# Redesigning a minibinder against a Nocardia pentapeptide repeat protein

The starting design is a helical minibinder of 94 residues that lies mainly across the loops of its target, a pentapeptide repeat-containing protein from Nocardia. All structures and binding outcomes here are computed, not measured.

Target: MPSWPTDPDARQALARYLNNLPTDPAAPRTTEMLFNGWGLDLGGSDLSGLDLGGAELGEARLTGARLVDTDLYGAWMLSTDLSGADLTGADLGKAQARDCTLRETTLHGARLMKADFATSDFHGADLTGADLRRGTFSDTDFRGASLRGCRVDSASFCGARLGHCAVAGAAGTIDGPVDVGERSPHWLDGAELAAWFAASGAPAVTVRSLH

Starting design: MSYKELLKEHLGEEKEKALLKEIEKGLEILEEFKGKPEGIKEAVKEMMELYEKLKKILSKEELEEAKRIVNMSKDSSKEISYIFTFVVNYLDDD

The two are predicted to dock like this:
């Protein structure tokens, strides 16, 4: 095994989970077989490549964890601390991830389709090439983050903060308003927000308004 | 304009009332859950029943618009915003 969690309760939970996996990896898993890491300290562990779909990770600490190519589809991650974690290539589709801390997290090519990251902190996070389509990023802090090359079609960025956020190559239709201010708030919406994206290297981002 | 007034404007009074009635049930489900892991499975099951009722009242497009309205409004609670997002995004098989 790669690095295990140092916390004894987290180690035991992970060991129990791995020992109870079905022998046929294609067999469906019952809810009792899903990983329960609620409130556990998994910091620094290597969970790369694991199937943690539907896992209960609310209030967990995953600081500095490696989650490369990890399946977190539909995981429950409310108020989870992922600061400094590596989620390169992870599947976070439909993740329930409100109020998360993802400061300085790496999410290269991660899939966040239909994920709910509202009110989360992505300050300094690198989401280059991530798929954010249909995701909810309302009131989310992306200051200093990279959204380069992201797919953002049908994503909500209402209330998001993008000061110092790299957006070149992002594409899709989003909801605003968005704060693009670098030192103080500068809220934009509609055509003005679309123009800001175009001037920032993302001319394929359009903005949908309420009618 | 409040999110309720916006919902009424976009959906009509009849659909707005029906939607808010089901959302009130969703708030009750969240309160019973209390954020503990042992309640998640039951909460999901009850929310799925709520979603099935909502699909009989509103089209998928109307539910998406309602979610957008609630998420853009300053007067909606975090719980209400969460219910709409959960129903539209998490429970939808699309």
């Amino acid at each position: 095994m790669p690095s295990w969690p140092t916390d004894p309760d987290a180690r035991q939970a992970l060991a129990r989970y791995l020992n109870n996996l079905p022998t046929d990896p294609a067999a469906p898993r019952t809810t009792e077989m899903l990983f329960n890491g609620w409130g556990l300290d998994l910091g620094g562990s290597d969970l790369s490549g694991l199937d943690l779909g539907g896992a209960e990770l609310g209030e967990a600490r995953l600081t500095g964890a490696r989650l490369v190519d990890t399946d977190l589809y539909g995981a429950w991650m409310l108020s989870t601390d992922l600061s400094g974690a590596d989620l390169t290539g992870a599947d976070l589709g439909k993740a329930q991830a409100r109020d998360c801390t993802l400061r300085e997290t790496t999410l290269h090519g991660a899939r966040l389709m239909k994920a709910d990251f509202a009110t989360s902190d992505f300050h300094g996070a690198d989401l280059t090439g991530a798929d954010l389509r249909r995701g909810t990023f309302s009131d989310t802090d992306f200051r200093g983050a990279s959204l380069r090359g992201c797919r953002v079609d049908s994503a909500s960025f209402c209330g998001a903060r993008l000061g110092h956020c790299a957006v070149a190559g992002a594409a899709g239709t989003i909801d605003g308003p968005v704060d693009v201010g670098e030192r103080s708030p500068h809220w934009l919406d509609g055509a003005e927000l679309a123009a800001w994206f175009a001037a920032s290297g993302a001319p394929a981002v359009t903005v949908r308004s309420l009618h | 304009m409040s999110y309720k007034e916006l919902l009424k404007e976009h959906l009509g009074e009849e659909k707005e009332k029906a939607l808010l009635k089901e959302i009130e049930k969703g708030l009750e489900i969240l309160e019973e859950f209390k954020g503990k892991p042992e309640g998640i499975k039951e909460a999901v099951k009850e929310m799925m029943e709520l979603y099935e009722k909502l699909k009989k009242i509103l089209s998928k497009e109307e539910l998406e618009e309602a979610k957008r309205i609630v998420n853009m409004s300053k007067d909606s609670s975090k719980e209400i915003s969460y219910i709409f997002t959960f129903v539209v995004n998490y429970l939808d098989d699309d």

On the binder, Pro37 and helix 3 residues Ile40 and Val44 cover target Trp38 and Trp76. Helix 4 pairs Glu64 with target Arg134 and Arg68 with target Asp175. Helix 5 sets Phe86 and Tyr90 against target Trp76 and Gln96, and the tail reaches target Lys94 and Arg134.

Each round makes replacements in the parent sequence, the best design so far, and is judged against it. Only improvements carry forward.

## Round 1: F33M+I69A

Does F33M+I69A push affinity up or down?

Result: Down, by prediction. Binder Phe33 has no stable target contact, while Met33 grazes target Trp76. Position 69 brushes target Leu210 either way, and binder Lys78 gains a backbone hydrogen bond to target Arg98. These contacts do not explain the loss.

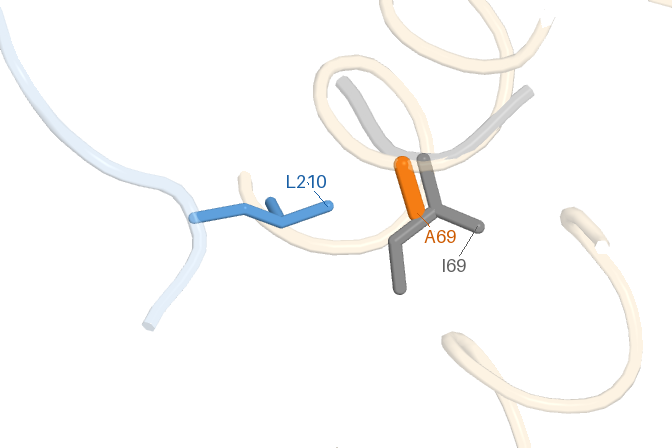
I69A beside target Leu210, with the old side chain gray, the new one orange and the target blue. Each close-up shows one of several predicted models, with close polar atoms joined by dashes; only those that persist from model to model count as bonds in the text.

## Round 2: N71H+D94T

Does N71H+D94T bind better or worse than the parent sequence?

Result: Far worse, as modelled. Binder Asn71 skims target Thr136, Ser138 and Cys158, whereas His71 rests against Thr136. Binder Asp94 lightly touches target Lys114 and Arg134; Thr94 makes a backbone hydrogen bond to Lys114. Neither change clearly accounts for the drop.

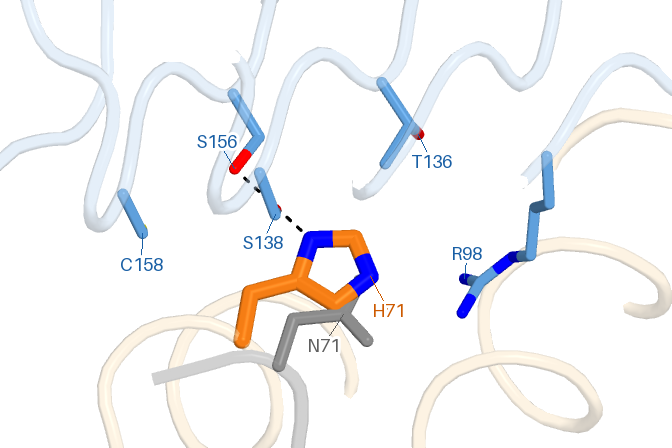
N71H near target Thr136, Ser138 and Cys158.

## Round 3: N71W+T85N

Is N71W+T85N a gain or a loss for binding?

Result: Seemingly a large predicted loss. Binder Asn71 lies near target Thr136, and binder Thr85 leans on target Asp116. The variant cannot be placed reliably. Both larger residues tried at 71 accompany steep losses, suggesting limited room, but neither is tested alone.

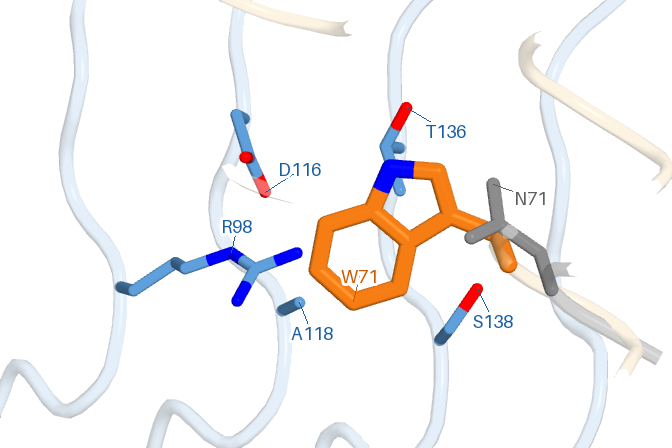
N71W near target Asp116, Thr136 and Ser138.

## Round 4: D93W

Does D93W leave affinity intact?

Result: No, predicted affinity drops. Binder Asp93 just reaches target Lys94, while Trp93 finds no lasting partner. Removing a negative charge near that lysine may be the cost, even though binder Lys78 gains a backbone hydrogen bond to target Arg98.

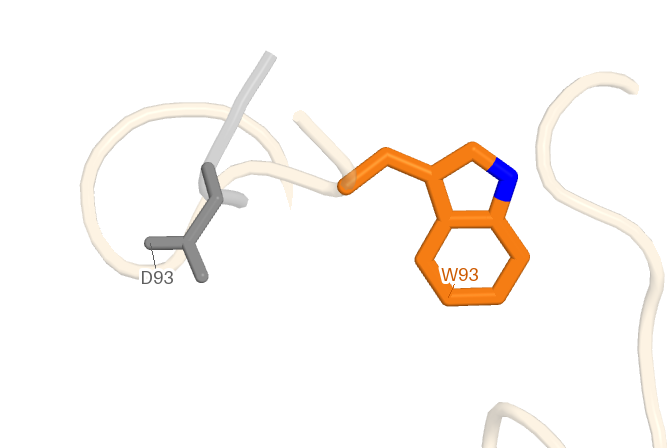
D93W, with the old binder laid onto the new pose and no target residue close enough to draw.

## Round 5: Y90K

Does Y90K weaken or strengthen binding?

Result: It greatly weakens predicted binding. Binder Tyr90 nestles against target Gly74, Trp76 and Gln96 and makes a backbone hydrogen bond to target Lys94. The variant has no dependable pose, but lysine plausibly sacrifices ring packing while bringing positive charge toward a target lysine.

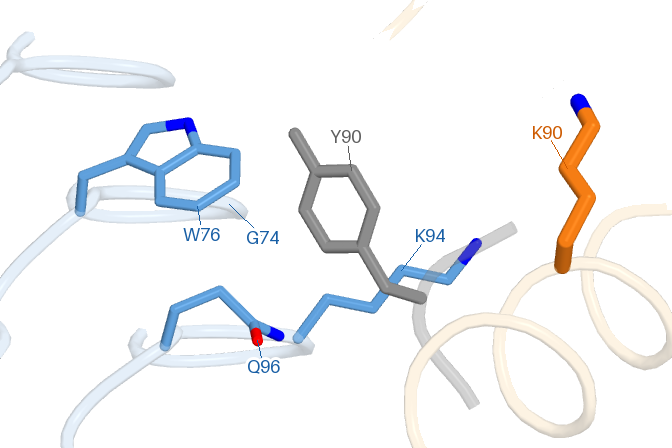
Y90K laid onto the earlier pose, with target Gly74, Trp76, Lys94 and Gln96.

## Round 6: S81E

Does S81E move affinity up or down?

Result: Neither direction, the prediction suggests. Binder Ser81 hydrogen bonds to target Arg98, whereas Glu81 sits near the like charge of target Asp139. The exchange looks unfavorable, so the contacts leave its tolerance unexplained.

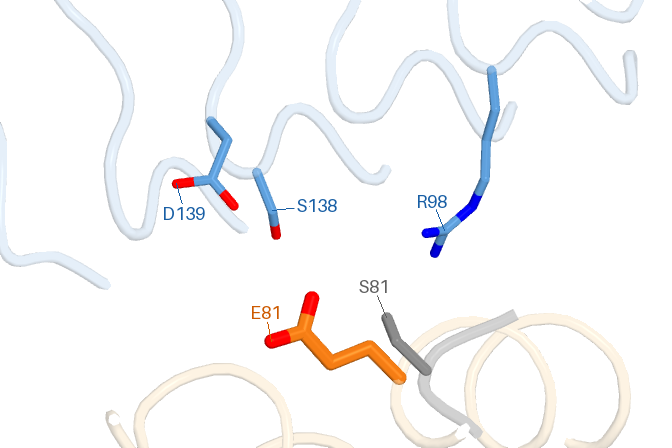
S81E with target Arg98, Ser138 and Asp139.

## Round 7: F33N+I40F

Is F33N+I40F a better or worse binder than the parent sequence?

Result: Worse; computed binding drops. Binder Ile40 touches target Trp38, Glu56 and Trp76, while Phe40 shifts to Trp76 and Leu78. Position 33 holds no steady contact either way. The shift may hurt, as may a polar Asn33 within the binder's fold; the two cannot be separated.

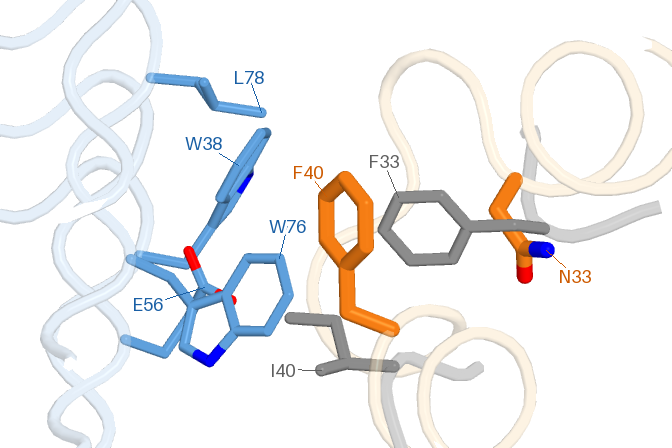
F33N+I40F with target Trp38, Glu56, Trp76 and Leu78.

## Round 8: P37M

Would you call P37M a gain or a loss?

Result: Seemingly a wash, as modelled. Binder Pro37 rests on target Trp38, and Met37 extends to Glu56 and Trp76 as well. Binder Ile40 loses its Trp38 contact, perhaps cancelling the benefit.

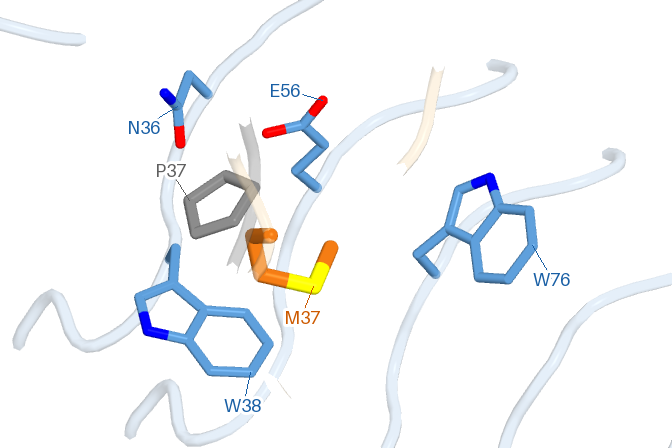
P37M with target Asn36, Trp38, Glu56 and Trp76.

## Round 9: Y82F+D92S

Is affinity unchanged by Y82F+D92S?

Result: No, predicted affinity increases, and this becomes the parent sequence. Binder Phe82 keeps tyrosine's packing against target Arg98 but loses the hydrogen bond to Gln96. Binder Ser92 retains a backbone hydrogen bond to target Lys94 and trades aspartate's salt bridge with Arg134 for a hydrogen bond to Lys114. Binder Lys78 gains a backbone bond to target Arg98, though losing variants show that too. Either replacement could be responsible.

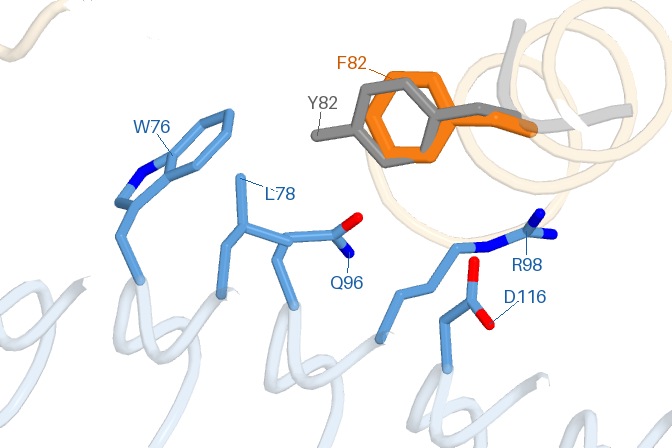
Y82F with target Trp76, Gln96 and Arg98.

## Round 10: K41L+I69A

Does K41L+I69A weaken or strengthen binding?

Result: It sharply weakens modelled binding. Binder Leu41 still meets target Thr31 but loses the salt bridge that Lys41 now makes with target Glu32. Binder Ala69 no longer reaches target Leu210. Elsewhere, binder Ile40 leaves target Trp38, and binder Lys78 pairs with target Asp99. The lost bridge may matter, but I69A also features in an earlier loss.

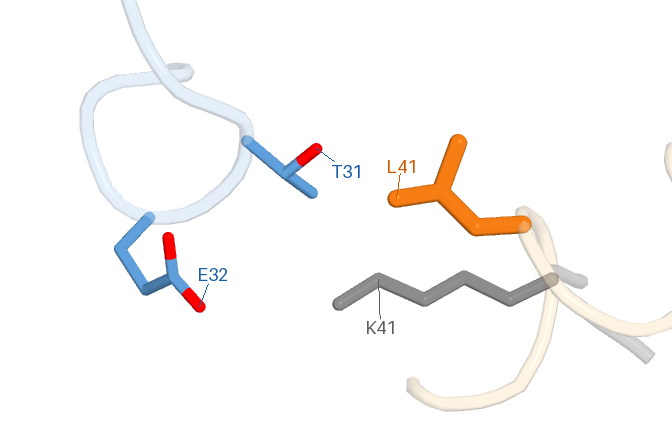
K41L with target Thr31 and Glu32.

## Round 11: S81Y+D94Q

Does S81Y+D94Q send affinity up or down?

Result: Far down, by prediction. In the parent sequence, Ser81 hydrogen bonds to target Arg98, and Asp94 now forms salt bridges with target Lys114 and Arg134. The variant's placement is uncertain. Both neutral replacements of Asp94 accompany large losses, hinting that its charge matters, although a bulky Tyr81 could also contribute.

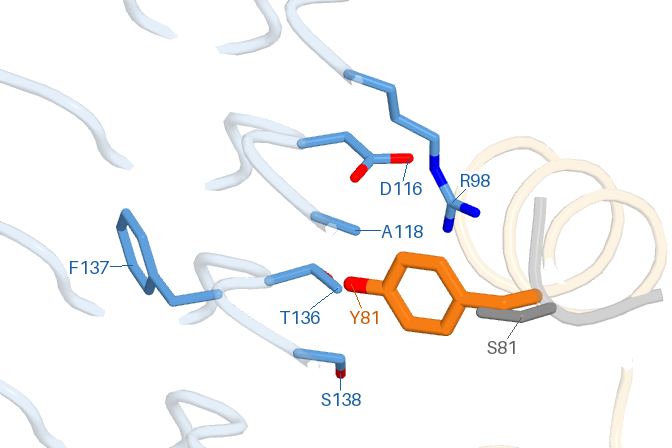
S81Y laid onto the earlier pose, with target Arg98, Asp116 and Ser138.

## Round 12: I40R

Does I40R bind better or worse than the parent sequence?

Result: Better; predicted binding improves, and I40R carries forward. Binder Ile40 currently lies against target Trp38 and Trp76. Arg40 keeps the Trp76 contact and forms a salt bridge with target Glu56. Arginine probably suits this spot because its long chain can cover the ring while its charged tip meets the acid. Binder Lys36 and Pro37 also gain packing against target Trp38 and Glu56, respectively.

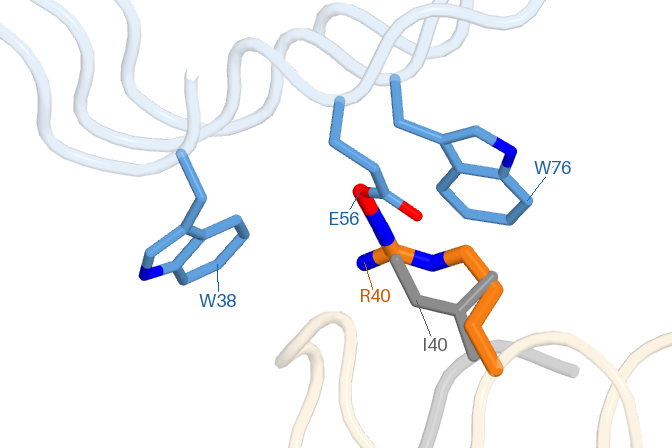
I40R with target Trp38, Glu56 and Trp76.

## Round 13: I29V+A43M

Does I29V+A43M amount to a gain or a loss?

Result: Seemingly neither, as computed. Binder position 29 has no steady target contact before or after. Met43 reaches target Trp76, which Ala43 does not, but binder Tyr90 loses a hydrogen bond to that tryptophan and binder Lys36 leaves target Trp38. These changes may balance.

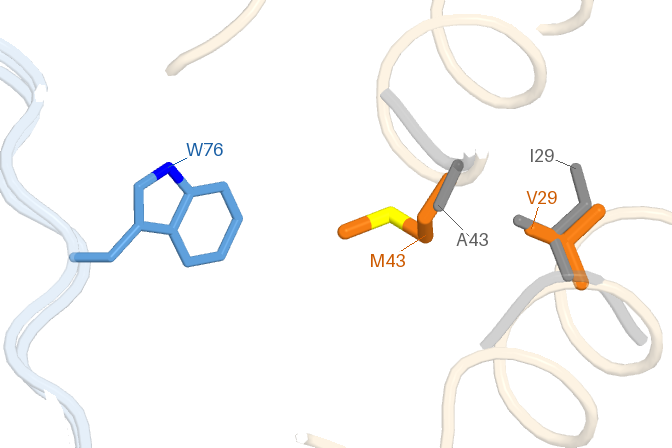
I29V+A43M with target Trp76.

## Round 14: N89E

Does N89E leave affinity intact?

Result: Yes, predicted affinity holds. Like Asn89, binder Glu89 lies against target Lys114, but it exchanges a hydrogen bond to the Arg134 backbone for packing and a salt bridge with that residue. Binder Asp94 gains a backbone bond to Lys114. The Lys36 and Tyr90 contacts lost in round 13 disappear here too, possibly offsetting the gains.

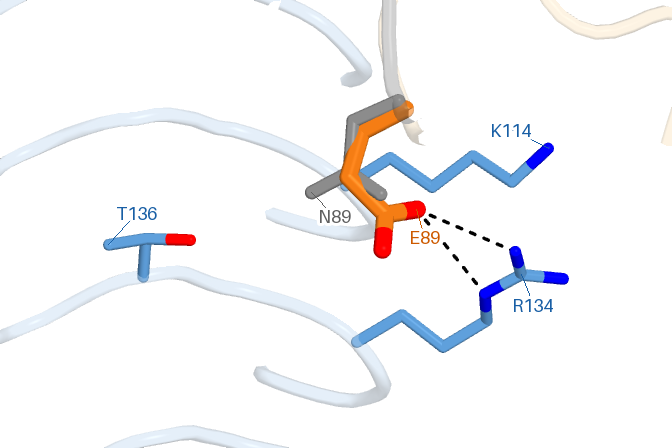
N89E with target Lys114, Arg134 and Thr136.

## Round 15: E65L+I80A

Does E65L+I80A weaken or strengthen binding?

Result: It strengthens computed binding, and both replacements join the parent sequence. Binder Glu65 has a salt bridge with target Arg208, whereas Leu65 only grazes Leu210. Position 80 has no stable target contact either way. Binder Lys34 and Ile69 settle against target Leu78 and Leu210, respectively, and binder Ser81 adds a backbone bond to target Arg98. Meanwhile, binder Glu64 loses its bridge to target Arg134, and binder Tyr90 leaves target Trp76. The gain may reflect a reseating of the binder, with neither replacement isolated.

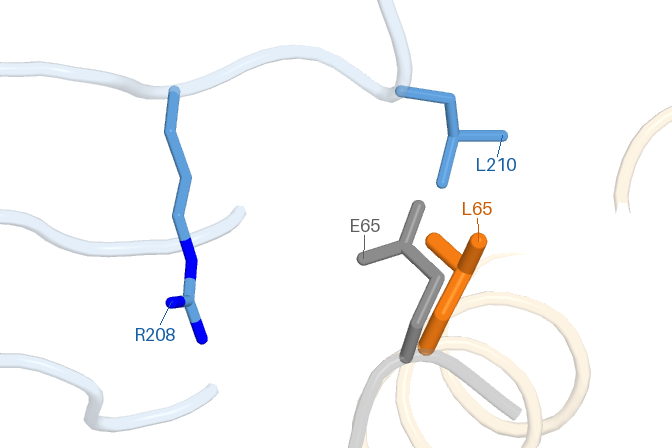
E65L with target Arg208 and Leu210.

## Round 16: V44P

Does V44P push affinity up or down?

Result: Down, in the prediction. Binder Val44 brushes target Trp76, and Pro44 has no lasting contact. Binder Phe33, Lys34 and Lys36 lose their packing against target Trp76, Leu78 and Trp38, respectively, although binder Phe82 reaches Trp76. Proline lacks a backbone hydrogen bond donor and probably distorts helix 3.

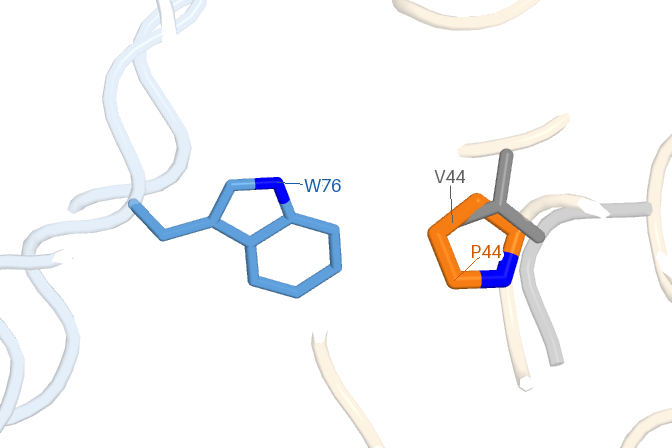
V44P with target Trp76.

## Round 17: M1K+V87F

Does M1K+V87F bind better or worse than the parent sequence?

Result: Neither; predicted binding is about the same. Neither binder position engages the target steadily before or after, which likely explains the indifference.

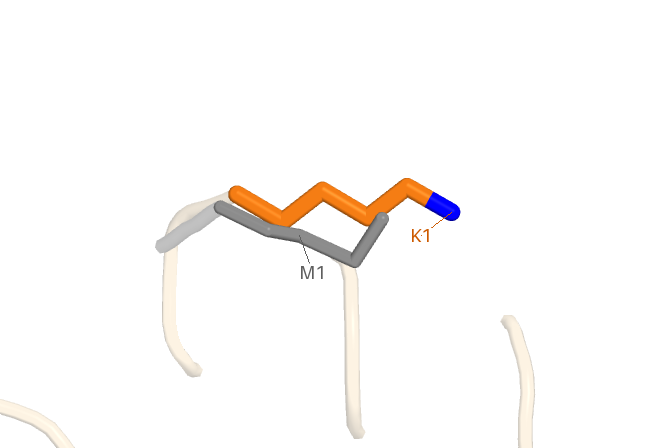
M1K, with no target residue close enough to draw.

## The final design

The best design carries I40R+E65L+I80A+Y82F+D92S. It is predicted to bind far better than the start, and its interface is modelled with confidence.

Final design: MSYKELLKEHLGEEKEKALLKEIEKGLEILEEFKGKPEGRKEAVKEMMELYEKLKKILSKEELELAKRIVNMSKDSSKEASFIFTFVVNYLSDD

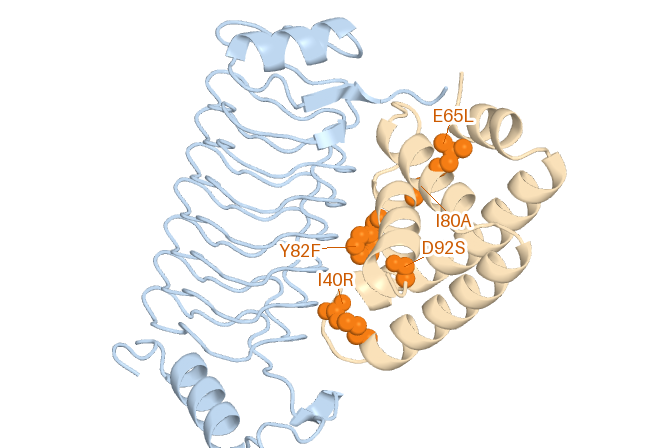
The final complex, with the target pale blue, the binder pale orange and the replaced side chains as orange spheres.

## What this target wants

The predictions favor aromatic packing flanked by complementary charges. On the binder, Phe86 covers target Trp76 and Gln96, Tyr90 meets Gln96, and Phe82 lies against Arg98. Binder Phe33 and Pro37 help cover target Trp76 and Trp38. Position 40 favors a long, positive side chain that spans target Trp76 and Glu56, the only improvement traced to a single replacement.

Toward the tail, the favored design offers polar groups to target Lys94, Lys114 and Arg134: asparagine or glutamate at 89, serine at 92 and aspartate at 93 and 94. On helix 4, it pairs Arg68 with target Asp175 and places hydrophobic Ile69 and Met72 against target Leu210.

The predictions disfavor lysine at binder position 90, tryptophan at 93 and proline at 44. Paired replacements also caution, less firmly, against enlarging Asn71, shrinking Ile69, replacing Phe33 or neutralizing Lys41 or Asp94. Extra contacts at 37, 43 or 89 bring no predicted gain, perhaps because others are lost in exchange.